# Designing a minibinder for a bacterial Pleckstrin homology domain

The target was a bacterial Pleckstrin homology domain-containing protein from Vulcanimicrobiota bacterium.

Target sequence: MADIVIKDDQLDVKISLVDKLLGFHGSFHIPLAHVTNAFVSSFEDLELQYKLEGENFGFYKSVGVFANPEGLIFVDASGAGDVLVIETRGERFPRIAVQLPSDQDVNAVAHAITQRIPDSGPVE

Starting binder: DYYFFFHFFYFIYEKNDPKLLRIMVKSMEDLYEDIKEIDDPEMEELARKLLDILQDFEKKLNKNKLTKKELESYEKDFQETFEKLKEKVLA

A model of the two together, with the target as the first chain:
């Protein structure tokens, strides 16, 4: 589970200490100019093929670097449910998929991120 | 299948893909920096050791000096150190 912070020119994906260990990755600090999309998906729709780094922790937790036919994806999700997908260019991970705390509206967060990025054109 | 766990060291060795190793080294550097902010010397030492193991593995892989026996040693040392750090964090 991760916290999203939208700053003036940066998107932070804050990963808990436990999840940092499980996924072998610190928090993300991504320039908004490198964010190309944000949308809500499900864990099943991520089409993960195999895990590249991190440890499976129980049967309901997926944290770490995975691969699918489209490339690398960092995942921090617990079981089934909605995940926020952040797509990037020029970053180590073209996609980041995280579950938000249950008291947050994932659709609202995805919308807020997309309001900060141009569609596929240059950064303003 | 998608829950199948691959050992990172064997995967990088078989794929011969140093770019994936570079990604993990960078990921561990970021993790190490975050752990330093916790102000726990034991966690910091363990995280530093994990990073040192990966950096040394990367150097040997890039120079084509890595044997399967060395690969097994790196994997063992990494897993043992990681389990200690995990115990510290989860305790």
């Amino acid at each position: 589970m991760a916290d999203i912070v939208i700053k003036d020119d940066q998107l932070d994906v804050k990963i808990s200490l436990v999840d940092k260990l499980l996924g072998f990755h610190g928090s993300f600090h991504i320039p908004l100019a490198h964010v190309t999309n944000a949308f809500v998906s499900s864990f099943e729709d991520l089409e993960l093929q195999y895990k590249l780094e991190g440890e499976n922790f129980g049967f309901y937790k997926s944290v770490g670097v995975f691969a699918n036919p489209e490339g690398l994806i960092f995942v921090d999700a617990s079981g089934a449910g909605d995940v926020l997908v952040i797509e990037t260019r020029g970053e180590r991970f073209p996609r980041i998929a995280v579950q938000l705390p249950s008291d947050q509206d994932v659709n609202a967060v995805a919308h807020a991120i997309t309001q900060r990025i141009p569609d596929s054109g240059p950064v303003e | 299948d998608y829950y199948f766990f691959f050992h990172f060291f064997y995967f990088i060795y078989e794929k011969n893909d140093p770019k994936l190793l570079r990604i993990m080294v960078k990921s561990m550097e970021d993790l190490y920096e975050d752990i330093k902010e916790i102000d726990d010397p034991e966690m910091e030492e363990l995280a530093r050791k994990l990073l040192d193991i990966l950096q040394d593995f990367e150097k040997k892989l890039n120079k084509n000096k890595l044997t399967k026996k060395e690969l097994e040693s790196y994997e063992k040392d990494f897993q043992e150190t990681f389990e200690k750090l995990k115990e510290k964090v989860l305790a």

All structures and effects described here came from computational prediction, not from measurement.

## The target's strands and Lys20 region

Trial 1 gave the binder glutamate in place of Phe8 and leucine in place of Phe11, a pair expected to hurt. Phe11 had rested against the target's Tyr50 and Leu52, while Phe8 grazed Leu52. The variant could not be placed reliably, perhaps because a charge and a smaller side chain suited this nonpolar surface poorly.

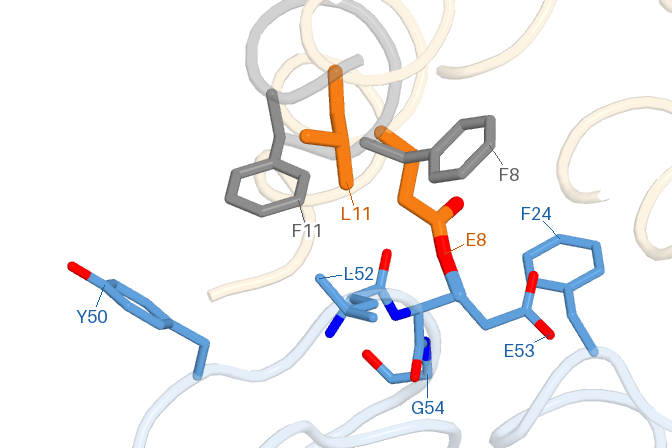
Glu8 and Leu11 near the target's Tyr50 and Leu52, with old side chains gray, new ones orange and target residues blue. Dashes in these pictures mark polar contacts in a single prediction; only those that persist from model to model count as bonds in the text.

Glutamate in place of Asp34 and tyrosine in place of Phe78, in trial 2, were also expected to hurt. Asp34 had formed a salt bridge with the target's Lys20 and a hydrogen bond to its Ser27 backbone, and Phe78 had met its Phe24. Either the longer acid or the added hydroxyl might explain why no dependable complex emerged.

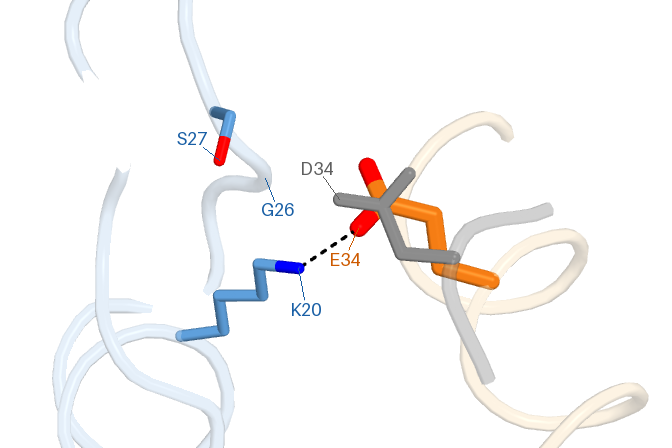
Glutamate in place of Asp34, beside the target's Lys20 and Ser27.

Trial 3 introduced proline in place of His7 and lysine in place of Gln55. These mutations were expected to help, and the variant became the parent sequence, the design on which later trials built. Neither position held a steady contact before or after, and binder Met24 lost the target's Phe24, so the contacts did not explain the gain.

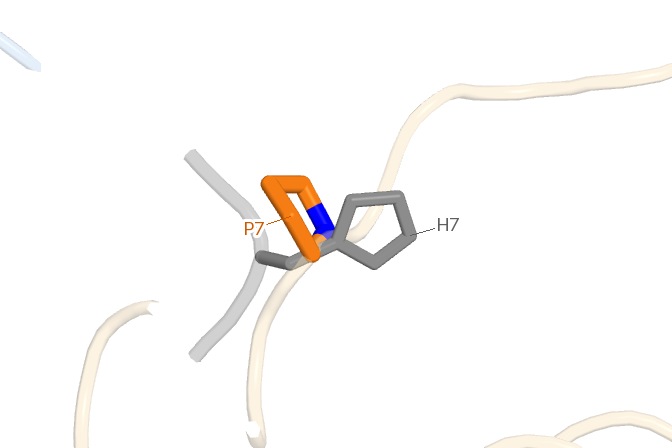
Proline in place of His7, with no target residue near enough to draw.

In trial 4, alanine in place of Ile38 with phenylalanine in place of Leu85 was expected to hurt. The original residues had covered the target's Leu17 and Leu21, respectively. Shrinking one and enlarging the other may have spoiled the fit to that helix, leaving the binder's position uncertain.

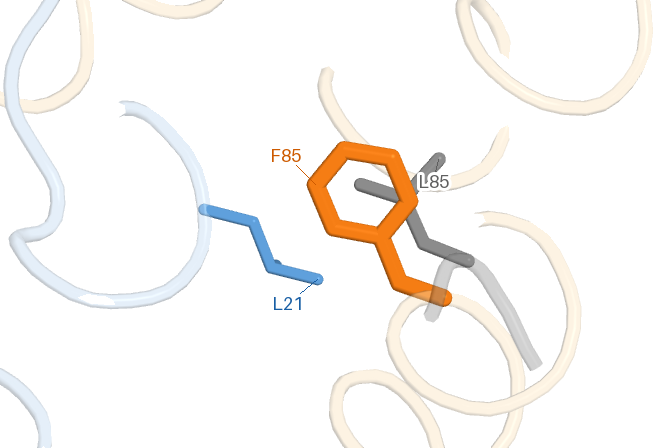
Phenylalanine in place of Leu85, next to the target's Leu21.

Histidine in place of Tyr2 and asparagine in place of Phe4, in trial 5, were expected to make little difference. His2 gave up faint contacts with the target's Glu55 and Phe57, while Asn4 met its Glu55 and hydrogen-bonded to its Asn56 backbone. The parent sequence was kept.

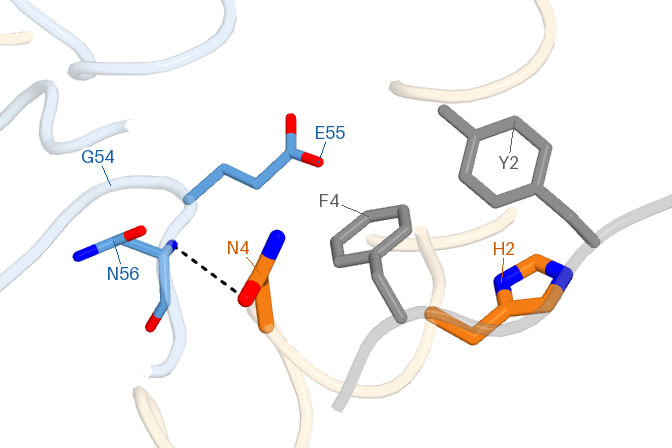
His2 and Asn4 near the target's Glu55 and Asn56, with the old binder laid onto the new pose.

Trial 6 combined asparagine in place of Phe6, arginine in place of Lys15 and glycine in place of Asp34, and was expected to hurt badly. Phe6 and Lys15 had made little or no contact. Glycine cannot pair with the target's Lys20 and tends to destabilize helices, making it a plausible but unproven reason the model found no trustworthy arrangement.

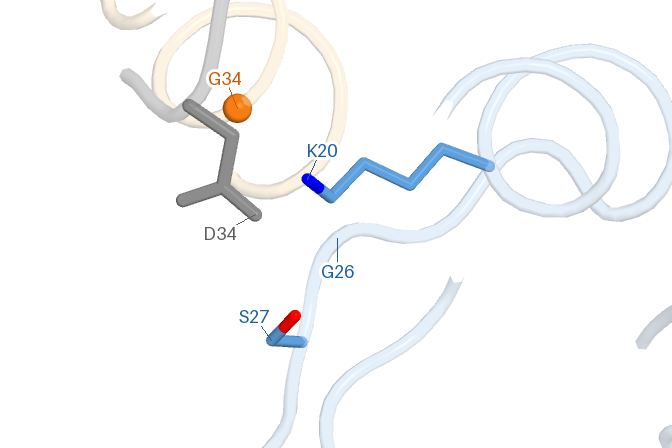
Glycine in place of Asp34, near the target's Lys20 and Ser27.

## The surface around the target's Leu21 and Phe24

Tyrosine in place of Phe11, isoleucine in place of Leu31 and methionine in place of Leu50 were together expected to help in trial 7, and all were retained. The binder shifted. Ile31 exchanged the target's His25 for Leu21 while keeping Lys20 and Phe24, a largely nonpolar setting suited to isoleucine. Tyr11 met the target's Leu52 and Ala67, and Met50 brushed its Phe24. Binder Phe8 gained a backbone hydrogen bond with Leu52, and binder Asp17 took over from Asp30 in pairing with the target's Arg92.

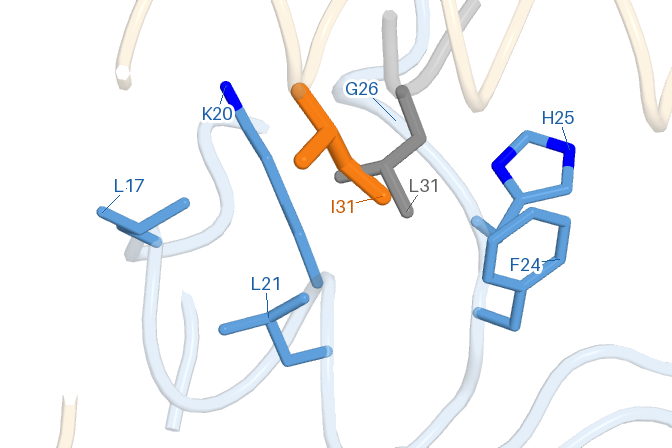
Isoleucine in place of Leu31, among the target's Lys20, Leu21 and Phe24.

Trial 8, with tyrosine in place of Met50 and valine in place of Leu90, was expected to hurt. Tyr50 of the binder pressed more fully against the target's Phe24, but Val90 left the target's Val18 for Phe57. The accompanying shift broke a salt bridge between binder Asp30 and target Lys20, which may have outweighed the new packing.

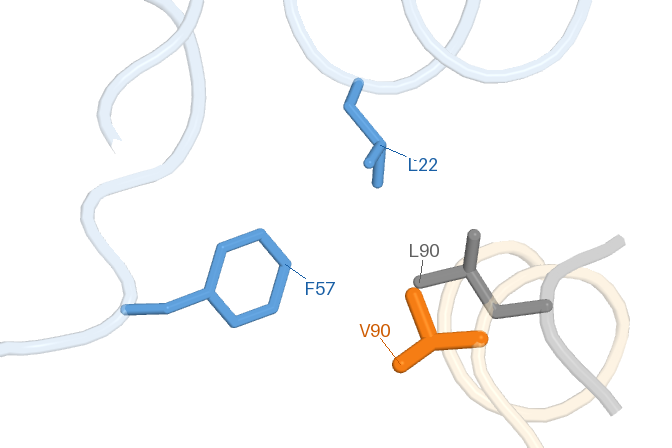
Valine in place of Leu90, near the target's Leu22 and Phe57, with the old binder laid onto the new pose.

In trial 9, leucine in place of Tyr3 and lysine in place of Asp34 were expected to hurt severely. Tyr3 had lain against the target's Leu22, Gly54 and Glu55. Lys34 substituted a like charge for the acidic partner of the target's Lys20, and repulsion may explain why the complex became uncertain.

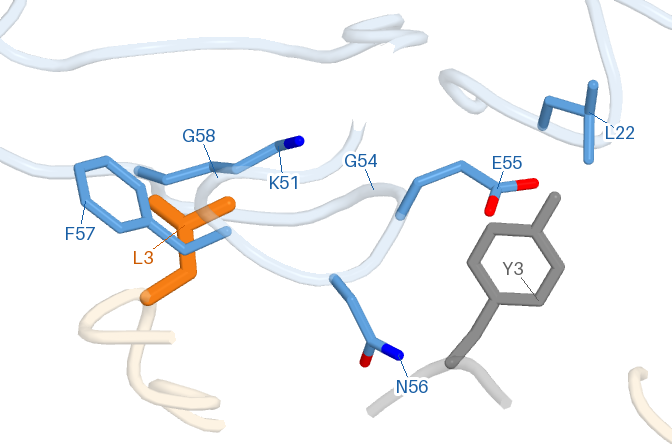
Leucine in place of Tyr3, near the target's Leu22 and Glu55, with the variant laid onto the earlier pose.

## The target's Leu52 and its neighbors

Leucine in place of Phe8 and valine in place of Ile23 were expected to help, so trial 10 supplied the next parent sequence. Leu8 kept the contacts with the target's Leu52 and Glu53, including the backbone bond, and Val23 kept those with its His25, Arg92 and Phe93. Smaller side chains apparently sufficed, though the unchanged contacts left the gain unexplained.

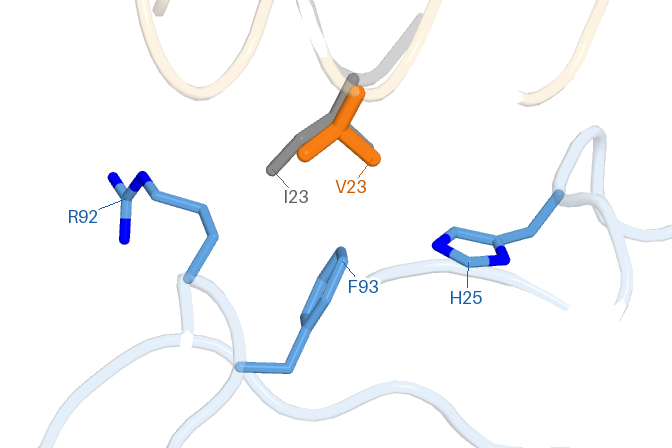
Valine in place of Ile23, beside the target's His25, Arg92 and Phe93.

Trial 11 used phenylalanine in place of both Leu8 and Tyr11, plus isoleucine in place of Met28, and was expected to hurt greatly. Positions 8 and 11 both lost the target's Leu52, while Ile28 still touched its Phe24. Both phenylalanines had been present in earlier parent sequences, so the problem may have been Ile28 or the combination.

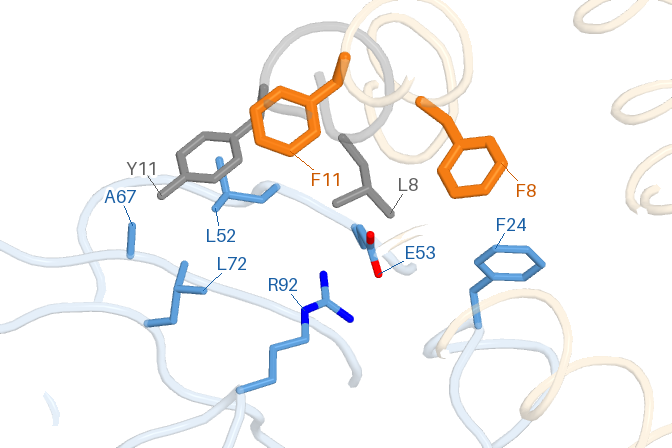
Phe8 and Phe11 with the target's Leu52, Glu53 and Ala67.

For trial 12, phenylalanine in place of both Tyr3 and Leu54, with histidine in place of Phe78, was expected to hurt. In a shifted pose, Phe3 found a patch including the target's Leu48 and Phe66, and His78 hydrogen-bonded to its Glu53. However, binder position 54 lost the target's Phe24 and Leu8 lost its backbone bond. The new contacts apparently did not compensate.

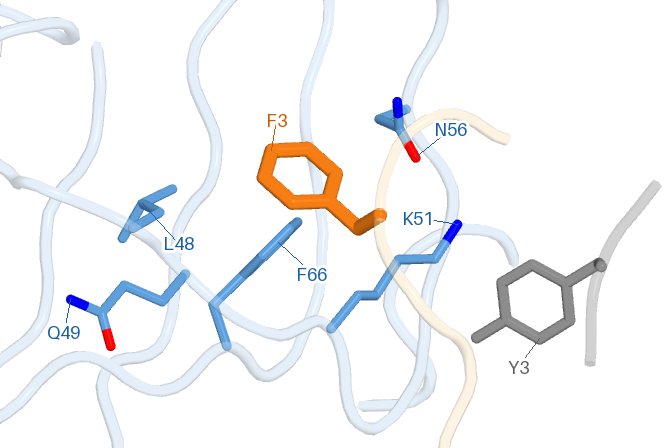
Phenylalanine in place of Tyr3, near the target's Leu48 and Phe66, with the old binder laid onto the new pose.

Asparagine in place of Leu8 and methionine in place of Tyr11 were expected to have little effect in trial 13, and were not adopted. Both positions lost the target's Leu52, but the binder moved, bringing its Tyr2 and Tyr3 to the target's Ala67. These contacts may have offset the loss.

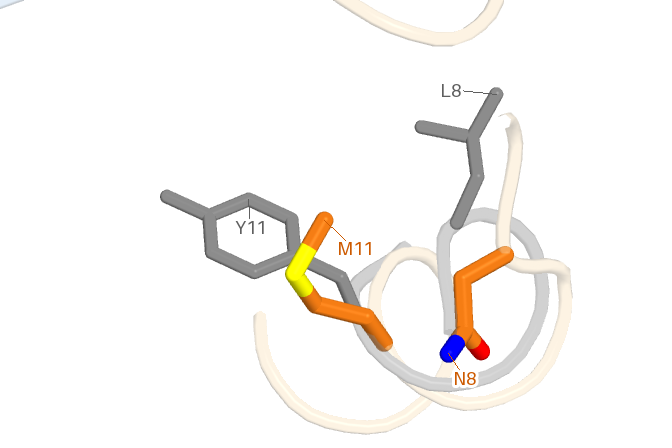
Asn8 and Met11, with the old binder laid onto the new pose and no target residue near enough to draw.

## The target's Arg92 loop, Phe24 and Lys51

Trial 14 placed aspartate in place of Leu20 and tyrosine in place of Ile31, mutations expected to hurt substantially. Binder Leu20 had touched the target's Leu72, and Ile31 had nestled among its Lys20, Leu21 and Phe24. A charge at the first site or crowding at the second could explain the lack of a reliable complex.

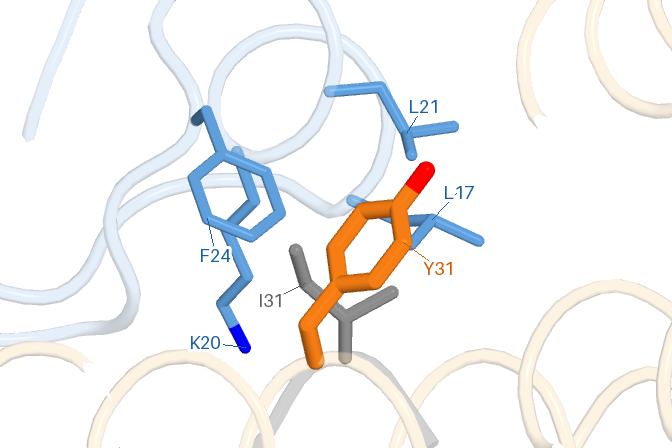
Tyrosine in place of Ile31, near the target's Leu21 and Phe24, with the variant laid onto the earlier pose.

Methionine in place of Lys19 and alanine in place of Met28, in trial 15, were expected to help and were carried forward. Met19 lay along the target's Glu91 as well as Arg92, plausibly relieving repulsion between lysine and arginine. Ala28 still reached the target's Phe24, and binder Phe82 gained contact with that ring. The improvement came despite Leu8 losing the target's Leu52.

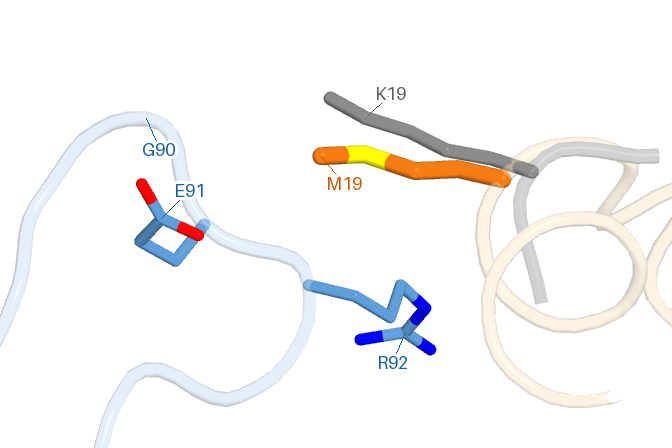
Methionine in place of Lys19, beside the target's Glu91 and Arg92.

In trial 16, asparagine in place of Phe5 and methionine in place of Leu71 were expected to help, and both were kept. Asn5 only skimmed the target's Lys51, where Phe5 had packed, and position 71 remained without a steady contact. The benefit may have been indirect: binder Phe4 and Leu8 gained backbone hydrogen bonds with the target's Gln49 and Leu52, and Tyr3 reached its Phe66.

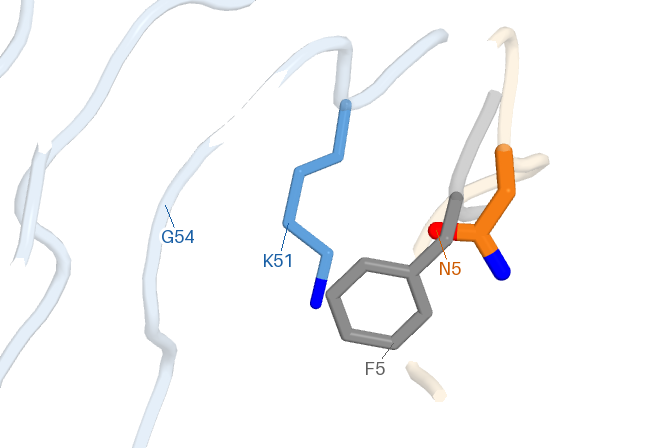
Asparagine in place of Phe5, near the target's Lys51 and Gly54.

## What the target wants from a binder

The design from trial 16 was the best overall, with a confidently modelled interface and a far better predicted result than the starting binder.

Final binder: DYYFNFPLFYYIYEKNDPMLLRVMVKSAEDIYEDIKEIDDPEMEELARKMLDILKDFEKKLNKNKLTKKEMESYEKDFQETFEKLKEKVLA

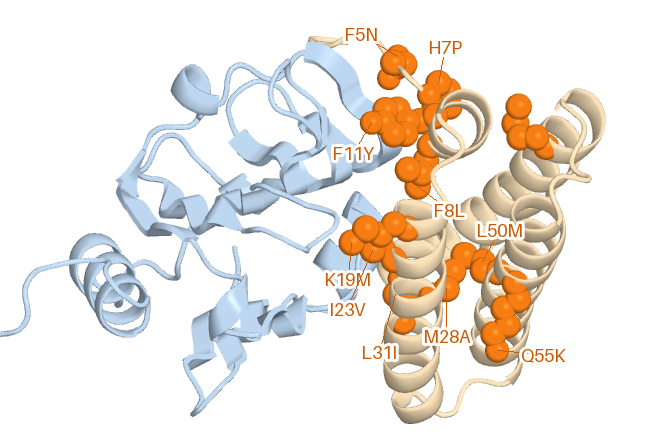
The final complex, with the target pale blue, the binder pale orange and side chains that differ from the start as orange spheres.

The predictions favored nonpolar cover for the target's Leu21 and Phe24, supplied by binder Ala28, Ile31, Met50, Leu54, Phe78, Phe82, Leu85 and Val89. Along the target's strand from Gln49 to Leu52, they favored backbone hydrogen bonds from binder positions 4, 6 and 8, flanked by the rings of Tyr3 and Tyr11. They also favored complementary charges: binder Asp30 and Asp34 for the target's Lys20, Asp17 for its Arg92, and Lys86 for its Glu55. Uncharged Met19 and Val23 suited the Arg92 loop.

The predictions argued against replacing Asp34, placing an acid at binder position 8 or 20, and adding aromatic bulk at position 31 or 85. Because every trial changed several residues, these preferences remained inferences from combinations of mutations.